# Side-chain replacements in a minibinder against a DUF2507 protein

The starting design is a 66-residue minibinder that lays two helices against its target, a DUF2507 domain-containing protein from Lactobacillales. All structures and effects described here are predicted, and none rests on measurement.

Target sequence: MNWSYLFMSEKLYKSIIEDTKTKDFWGELFLRDSLIKELLGKDNHNIMYWAGKKMARKFQIKDALDLIIFFKQSGLGNLELKSESTSCVQWNLSGDIVDKRIQNDADADFMFEAGFLAQTTEQQMGVLAEAEMNPKEDKNGVVLIRVHMDQKQPSNTPIDNKSFEIINK

Starting design: DEEIERILEEIFEGARELYRLGQRLMRLAHARGKASPEIIAEIEELFPIALEMYEAASRIQQLVRQ

The predicted pose of the binder on its target:
């Protein structure tokens, strides 16, 4: 048993619980940044990207505004559309939970969010889409996620005609 | 009140539409070579307006349902 792991676990718990901005996120971060990270180990990065895509197929959000609300409700952070063209959609992800995850781990990844955004875009546009992240482009607590679309490659993803309806009423 | 809820749903849908139109404008600006920093900045103003529309309707709905 590594003493640094025990110290880091206690530090994670205290960091979140003692901060009134993030204490209500402990359950989420315990599962994501402790349990799931432990279970997946070095495969966490790639598996979470695929998991994000899988969840987007289950929660098929058709509007960018609903996606923003869903990310807030899910404790993933605040999404803001940075730019959009026919080949690329750029999202800014920020907020107290994003700040806390980065504060606790300089190598914190957002691959679940990237996979979710990529698959959502693919379903909305009907073309192949993949997300790219470059941590060097992140600044001032804002994570940049780029979704690249290939207008020449149709999506093979089955489209369920049911839409997921946001509850914020 | 059923009519109030119907009007609020129209406002929610209006906010989604405004956001969607902002996205469409931005895509067209890039595609047509009209993506100057000045034009993009004005289009970007539509997104927080749409989000505020949605959030205001949500606050009204919560108060009405109390």
């Amino acid at each position: 048993m590594n003493w640094s792991y025990l110290f880091m676990s206690e530090k994670l718990y205290k960091s979140i619980i003692e901060d009134t901005k993030t204490k209500d996120f402990w359950g989420e971060l315990f599962l994501r940044d402790s349990l799931i990270k432990e279970l997946l180990g070095k495969d966490n990065h790639n598996i979470m990207y695929w998991a994000g895509k899988k969840m987007a197929r289950k929660f098929q959000i058709k509007d960018a505004l609903d996606l923003i609300i869903f990310f807030k409700q899910s404790g993933l952070g605040n999404l803001e559309l940075k730019s959009e063209s026919t080949s690329c959609v750029q999202w800014n992800l920020s907020g107290d939970i994003v700040d806390k995850r980065i504060q606790n781990d300089a190598d914190a990844d957002f691959m679940f969010e990237a996979g979710f955004l990529a698959q959502t875009t693919e379903q909305q546009m009907g073309v192949l889409a993949e997300a790219e992240m470059n941590p060097k482009e992140d600044k001032n607590g804002v994570v940049l996620i780029r979704v690249h679309m290939d207008q020449k490659q149709p999506s093979n993803t089955p489209i369920d005609n049911k839409s997921f309806e946001i509850i914020n009423k | 009140d059923e009519e109030i809820e119907r009007i609020l749903e129209e406002i929610f849908e209006g906010a989604r539409e405004l956001y969607r139109l902002g996205q469409r404008l931005m895509r067209l600006a890039h595609a047509r070579g009209k993506a100057s920093p000045e034009i993009i900045a004005e289009i970007e103003e539509l997104f927080p307006i749409a989000l505020e529309m949605y959030e205001a309707a949500s606050r009204i709905q919560q108060l009405v349902r109390q």

On binder helix 1, Tyr19 sits in a hydrophobic patch formed by target Ala64, Leu65, Ile68 and Leu81. Binder Arg16 and Arg20 form salt bridges with target Asp66 and Asp63, respectively. Further along, binder Gln23, Met26, Arg27 and His30 follow the target strand from Leu81 to Ser85.

Helix 2 adds hydrophobic contacts through Phe47, Leu51 and Tyr54, and its Glu55 pairs with target Lys72. Its far end meets the target loop carrying Asn168 and Lys169.

## 1. Arg27 to Lys and Leu51 to Ile

With binder Arg27 changed to Lys and Leu51 to Ile, predicted binding is worse than for the starting design. Arg27 originally forms a salt bridge with target Glu84, while Leu51 rests against target Leu65. Both replacements are conservative, but the variant cannot be placed reliably, and their effects cannot be separated.

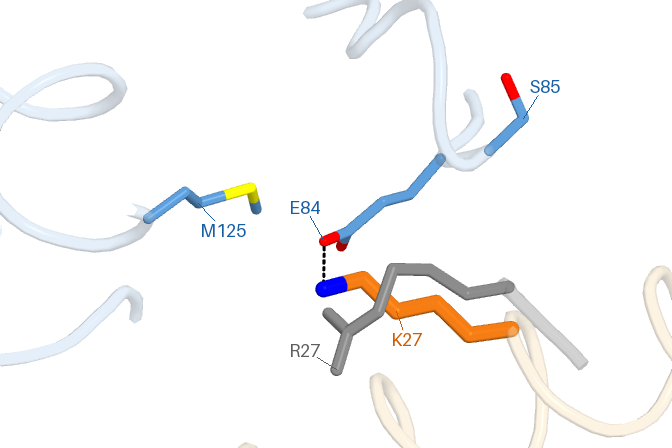
Arg27 to Lys, with the old side chain in gray, the new one in orange, and target Glu84, Ser85 and Met125 in blue. Throughout, dashed lines are the polar contacts of just the one model drawn; a bond that most other predictions lack is treated as absent in the text.

## 2. Arg27 to Asp

Binder Arg27 to Asp is predicted to reduce affinity greatly compared with the current lead, still the starting design. No dependable pose emerges. The likely cause is charge reversal, which removes the salt bridge and would put a carboxylate beside target Glu84.

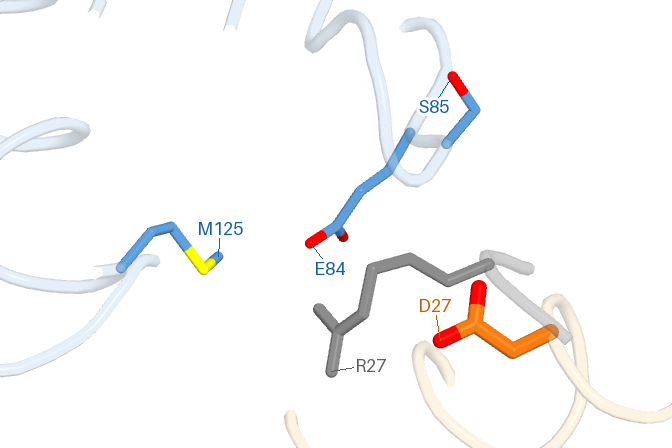
Arg27 to Asp, with target Glu84, Ser85 and Met125.

## 3. Met26 to Lys and Arg27 to Tyr

The predicted effect of binder Met26 to Lys with Arg27 to Tyr is strongly negative. In the lead, Met26 lies against target Ser83 and Glu84. The pair puts a charge at this packing position and removes Arg27's salt bridge. Either could be costly, and the variant's placement is uncertain.

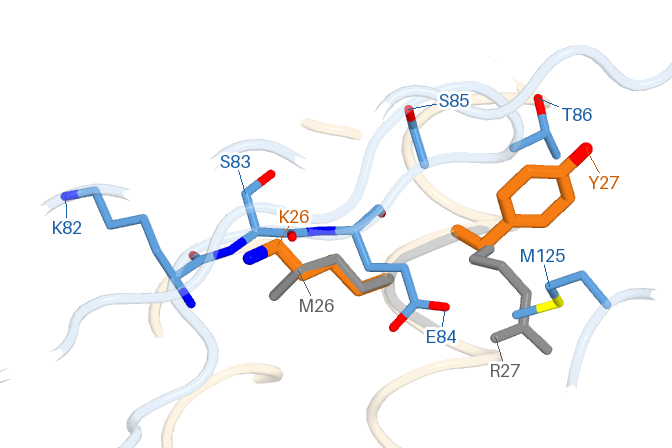
Met26 to Lys and Arg27 to Tyr, laid onto the earlier pose, with target Lys82 through Thr86 and Met125.

## 4. Tyr19 to Phe and Gln23 to Phe

With binder Tyr19 and Gln23 both changed to Phe, modelled binding is far worse. Phe keeps the aromatic ring at position 19 but cannot reproduce the hydrogen bond from Gln23 to target Glu84. That loss is a plausible cause, although there is no reliable pose to confirm it.

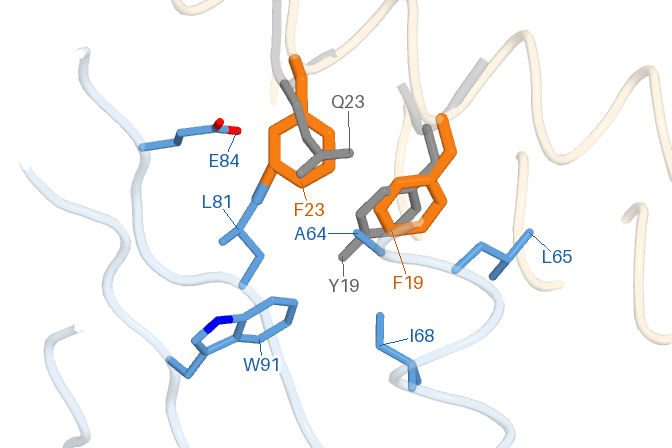
Tyr19 to Phe and Gln23 to Phe, with target Ala64, Leu65, Ile68, Leu81, Glu84 and Trp91.

## 5. Gln61 to Glu

Binder Gln61 to Glu is predicted to preserve the affinity of the current lead. Glu keeps the contact with target Lys169 and adds a salt bridge to it. An ion pair with the target's last residue, probably mobile and solvated, may be worth little. Gln61 stays.

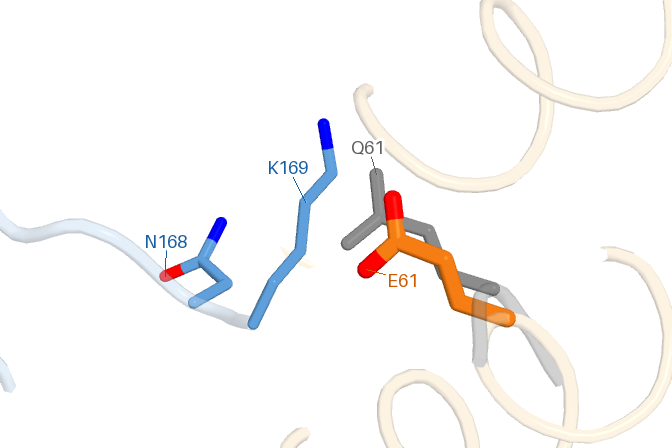
Gln61 to Glu, with target Asn168 and Lys169.

## 6. Arg16 to Tyr and Ser58 to Met

The computed effect of binder Arg16 to Tyr with Ser58 to Met is strongly negative. Tyr cannot supply Arg16's salt bridge to target Asp66, and Met lacks the hydroxyl with which Ser58 can bond to the backbone of target Asn168. The pose is unresolved, and either loss could be responsible.

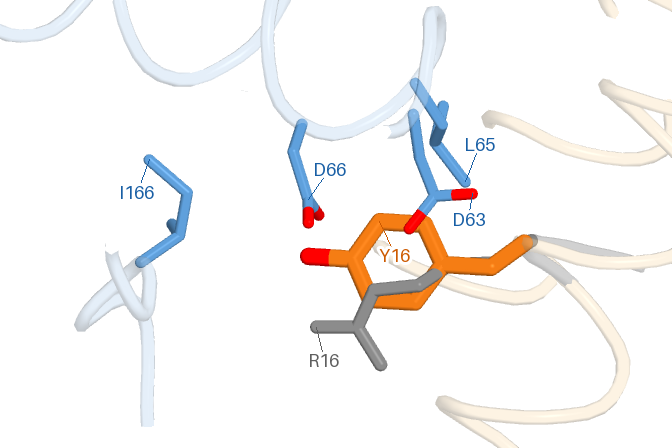
Arg16 to Tyr, laid onto the earlier pose, with target Asp63, Leu65, Asp66 and Ile166.

## 7. Met26 to Lys

Under binder Met26 to Lys alone, predicted binding is worse. No trustworthy pose results, but the contact with target Ser83 and Glu84 seems to suit a nonpolar side chain better than a cation. The drop is smaller than in variant 3, suggesting that Arg27 to Tyr adds its own cost there.

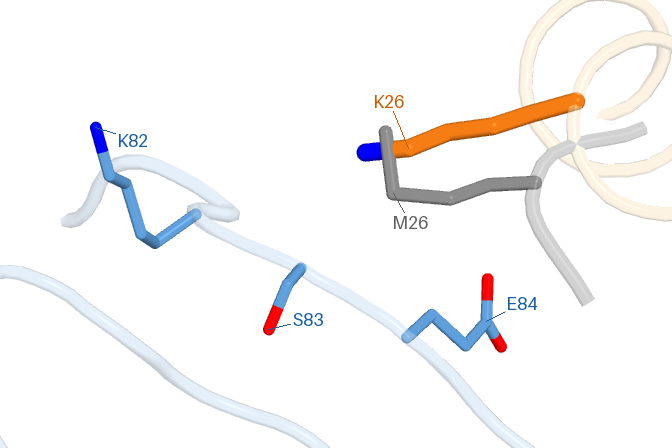
Met26 to Lys, with target Lys82, Ser83 and Glu84.

## 8. Glu44 to Gln

Binder Glu44 to Gln, on helix 2, is predicted to enhance affinity over the current lead. Glu only grazes target Lys82, whereas Gln hydrogen-bonds to its backbone, probably because an amide can donate a hydrogen bond and a carboxylate cannot. Binder His30 also gains a hydrogen bond to target Ser83. This variant becomes the lead.

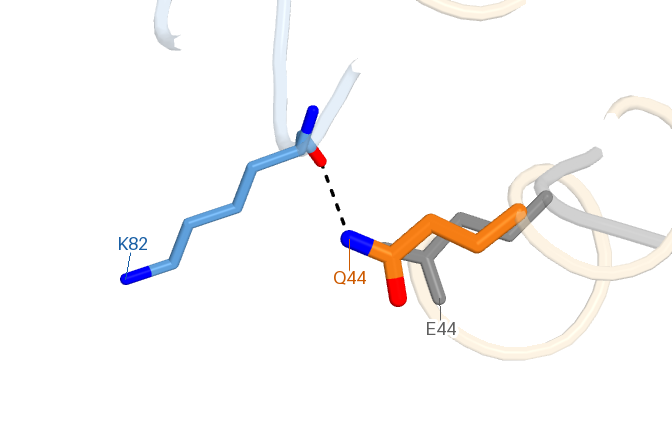
Glu44 to Gln, with target Lys82.

## 9. Phe12 to Arg and Pro48 to Arg

The predicted effect of binder Phe12 to Arg with Pro48 to Arg is positive. On helix 1, Arg12 settles against target Asn168, which Phe scarcely reaches. Arg48 forms a salt bridge with target Glu80 where Pro makes no lasting contact, and removing proline may also steady helix 2. The contributions cannot be separated, and both replacements are carried forward.

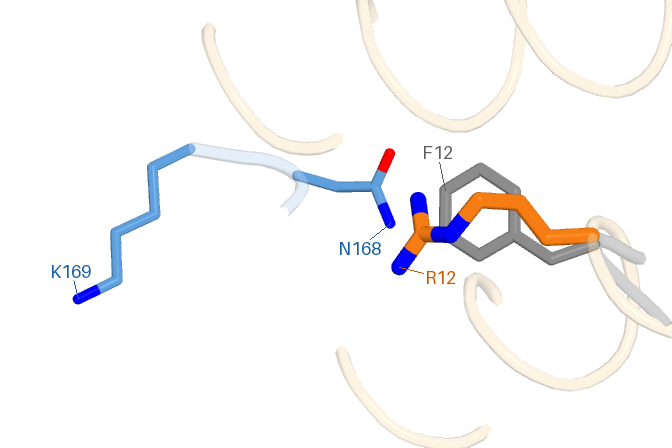
Phe12 to Arg, with target Asn168 and Lys169.

## 10. Tyr19 to Phe

Under binder Tyr19 to Phe alone, modelled binding is better, and Phe19 joins the lead. The ring still contacts target Ala64, Leu65, Ile68 and Leu81, while binder Arg48 loses its salt bridge to target Glu80. These contacts do not explain the gain, though the nonpolar patch may prefer a ring without a hydroxyl. The result points to Gln23 to Phe as the liability in variant 4, albeit in a different background.

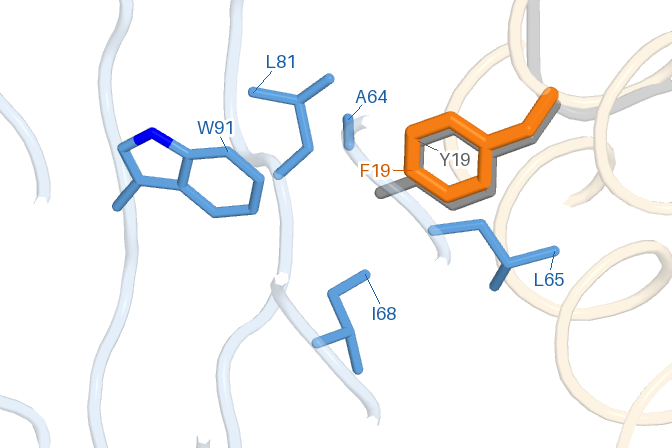
Tyr19 to Phe, with target Ala64, Leu65, Ile68, Leu81 and Trp91.

## 11. Gln61 to Glu

Binder Gln61 to Glu, now made in the updated lead, is again predicted to preserve affinity. Here either side chain merely brushes target Asn168, so the charge apparently has little to act on. The lead is unchanged.

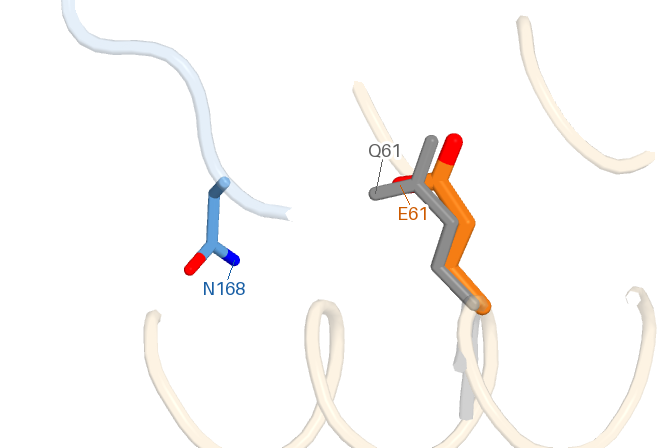
Gln61 to Glu, with target Asn168.

## 12. Phe19 to Val and Gln61 to Met

The computed effect of binder Phe19 to Val with Gln61 to Met is strongly negative. Val19 only skims target Ala64 and Leu65, and Met61 makes no persistent contact. Binder Leu51 loses its packing against target Leu65, and binder Arg16 shifts from target Asp66 toward the like-charged Lys62. Binder Arg12 trades packing for a backbone hydrogen bond at target Asn168. An underfilled hydrophobic patch is the likelier cause, although Val19 is not tested alone.

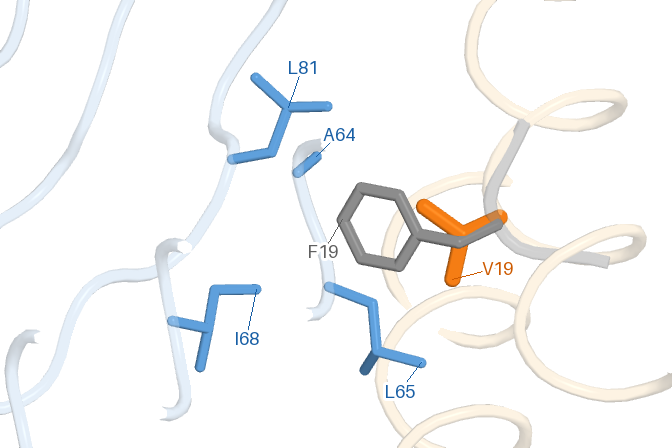
Phe19 to Val, with target Ala64, Leu65, Ile68 and Leu81.

## 13. Gln62 to Arg

Under binder Gln62 to Arg, near the end of helix 2, predicted binding is essentially unaffected. Arg keeps the contact with target Lys169 and adds a hydrogen bond to its backbone. As in variant 5, an extra interaction with this terminal residue seems to count for little. Gln62 stays.

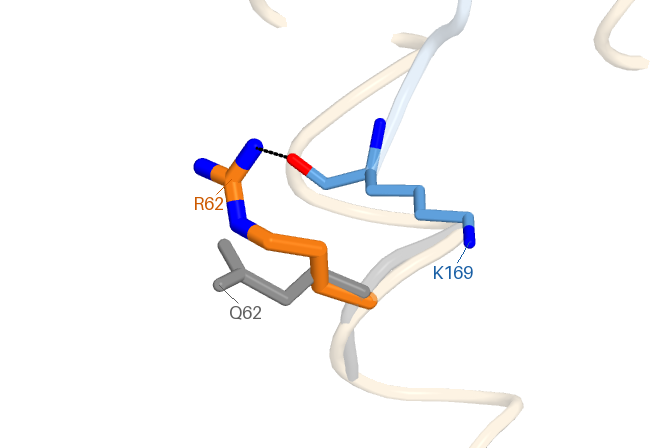
Gln62 to Arg, with target Lys169.

## 14. Arg27 to Trp

Binder Arg27 to Trp is predicted to reduce affinity relative to the current lead. Arg lies along target Glu84, Ser85 and Met125, whereas Trp contacts Ser85 and Thr86. The ring apparently cannot make up for the lost salt bridge to Glu84, and Arg27 is retained.

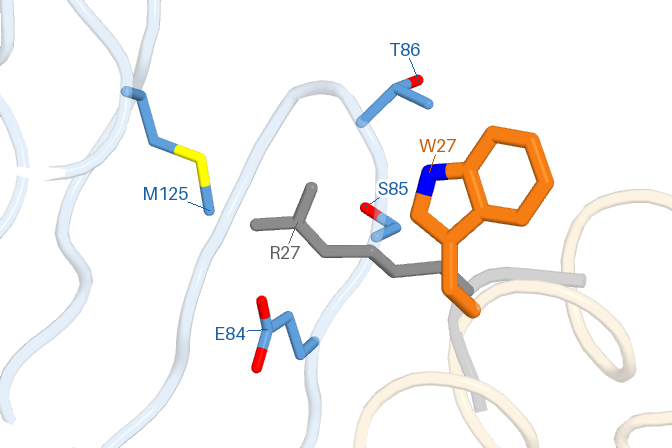
Arg27 to Trp, with target Glu84, Ser85, Thr86 and Met125.

## 15. Met26 to Asn

The predicted effect of binder Met26 to Asn is strongly negative. The shorter, polar Asn hardly reaches target Ser83 and Glu84. Binder Gln23 and Arg27 also lose packing against this strand, although binder Gln44 gains a hydrogen bond to the backbone of target Leu81. Met26 may therefore help seat its neighbours.

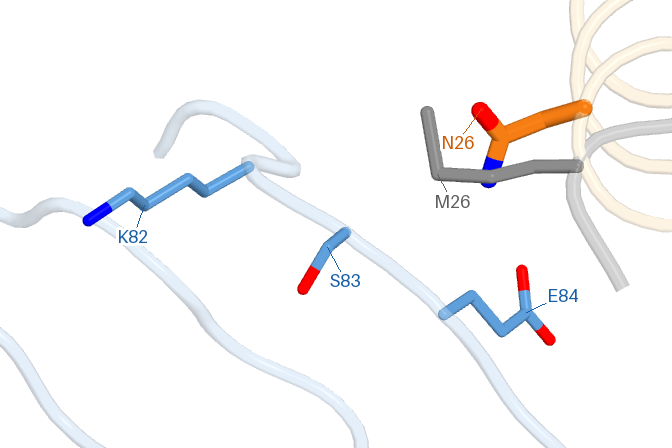
Met26 to Asn, with target Lys82, Ser83 and Glu84.

## 16. Met26 to Phe

Under binder Met26 to Phe, modelled binding is worse. Phe keeps the contact with target Ser83 but exchanges Glu84 for Lys82. Hydrophobicity alone appears insufficient, perhaps because flexible Met follows the strand better than a rigid ring. Met26 is retained.

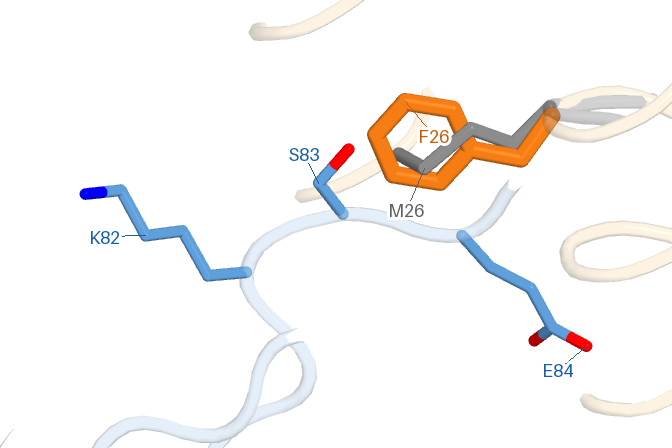
Met26 to Phe, with target Lys82, Ser83 and Glu84.

## Final design and target preferences

The best design is variant 10, which carries Phe12 to Arg, Tyr19 to Phe, Glu44 to Gln and Pro48 to Arg. Its modelled interface is confident, and it is predicted to bind far better than the starting design.

Final design: DEEIERILEEIREGARELFRLGQRLMRLAHARGKASPEIIAEIQELFRIALEMYEAASRIQQLVRQ

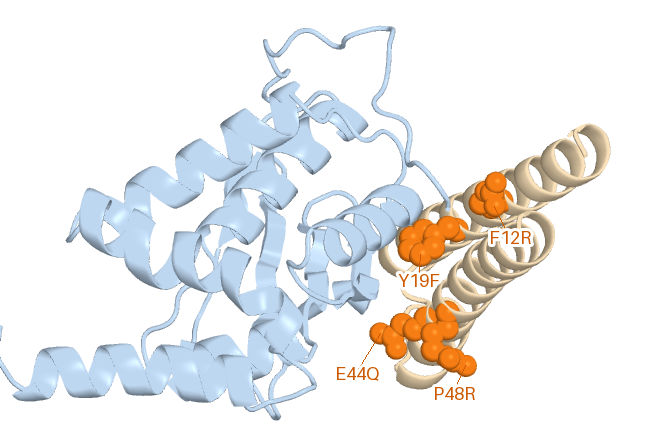
The final complex, with the target in pale blue, the binder in pale orange, and side chains that differ from the start as orange spheres.

At the target's hydrophobic patch around Leu65, Ile68 and Leu81, the predictions favor a large nonpolar ring at binder position 19, with Phe preferred to Tyr. Binder Phe47, Leu51 and Tyr54 extend this packing. Along the target strand, they favor a flexible nonpolar Met at binder position 26, Arg at 27 to pair with target Glu84, a neutral amide at 44 to bond to the backbone, and probably Gln at 23.

Salt bridges from binder Arg16, Arg20 and Glu55 persist in the final design, though none is tested alone, and Arg12 and Arg48 are supported only as a pair. Extra polar bonds from binder positions 61 and 62 to the target's terminus bring no predicted gain. The predictions argue against a charged, short polar or aromatic residue at binder position 26, against giving up Arg27, especially for an acid, and probably against a small side chain at 19.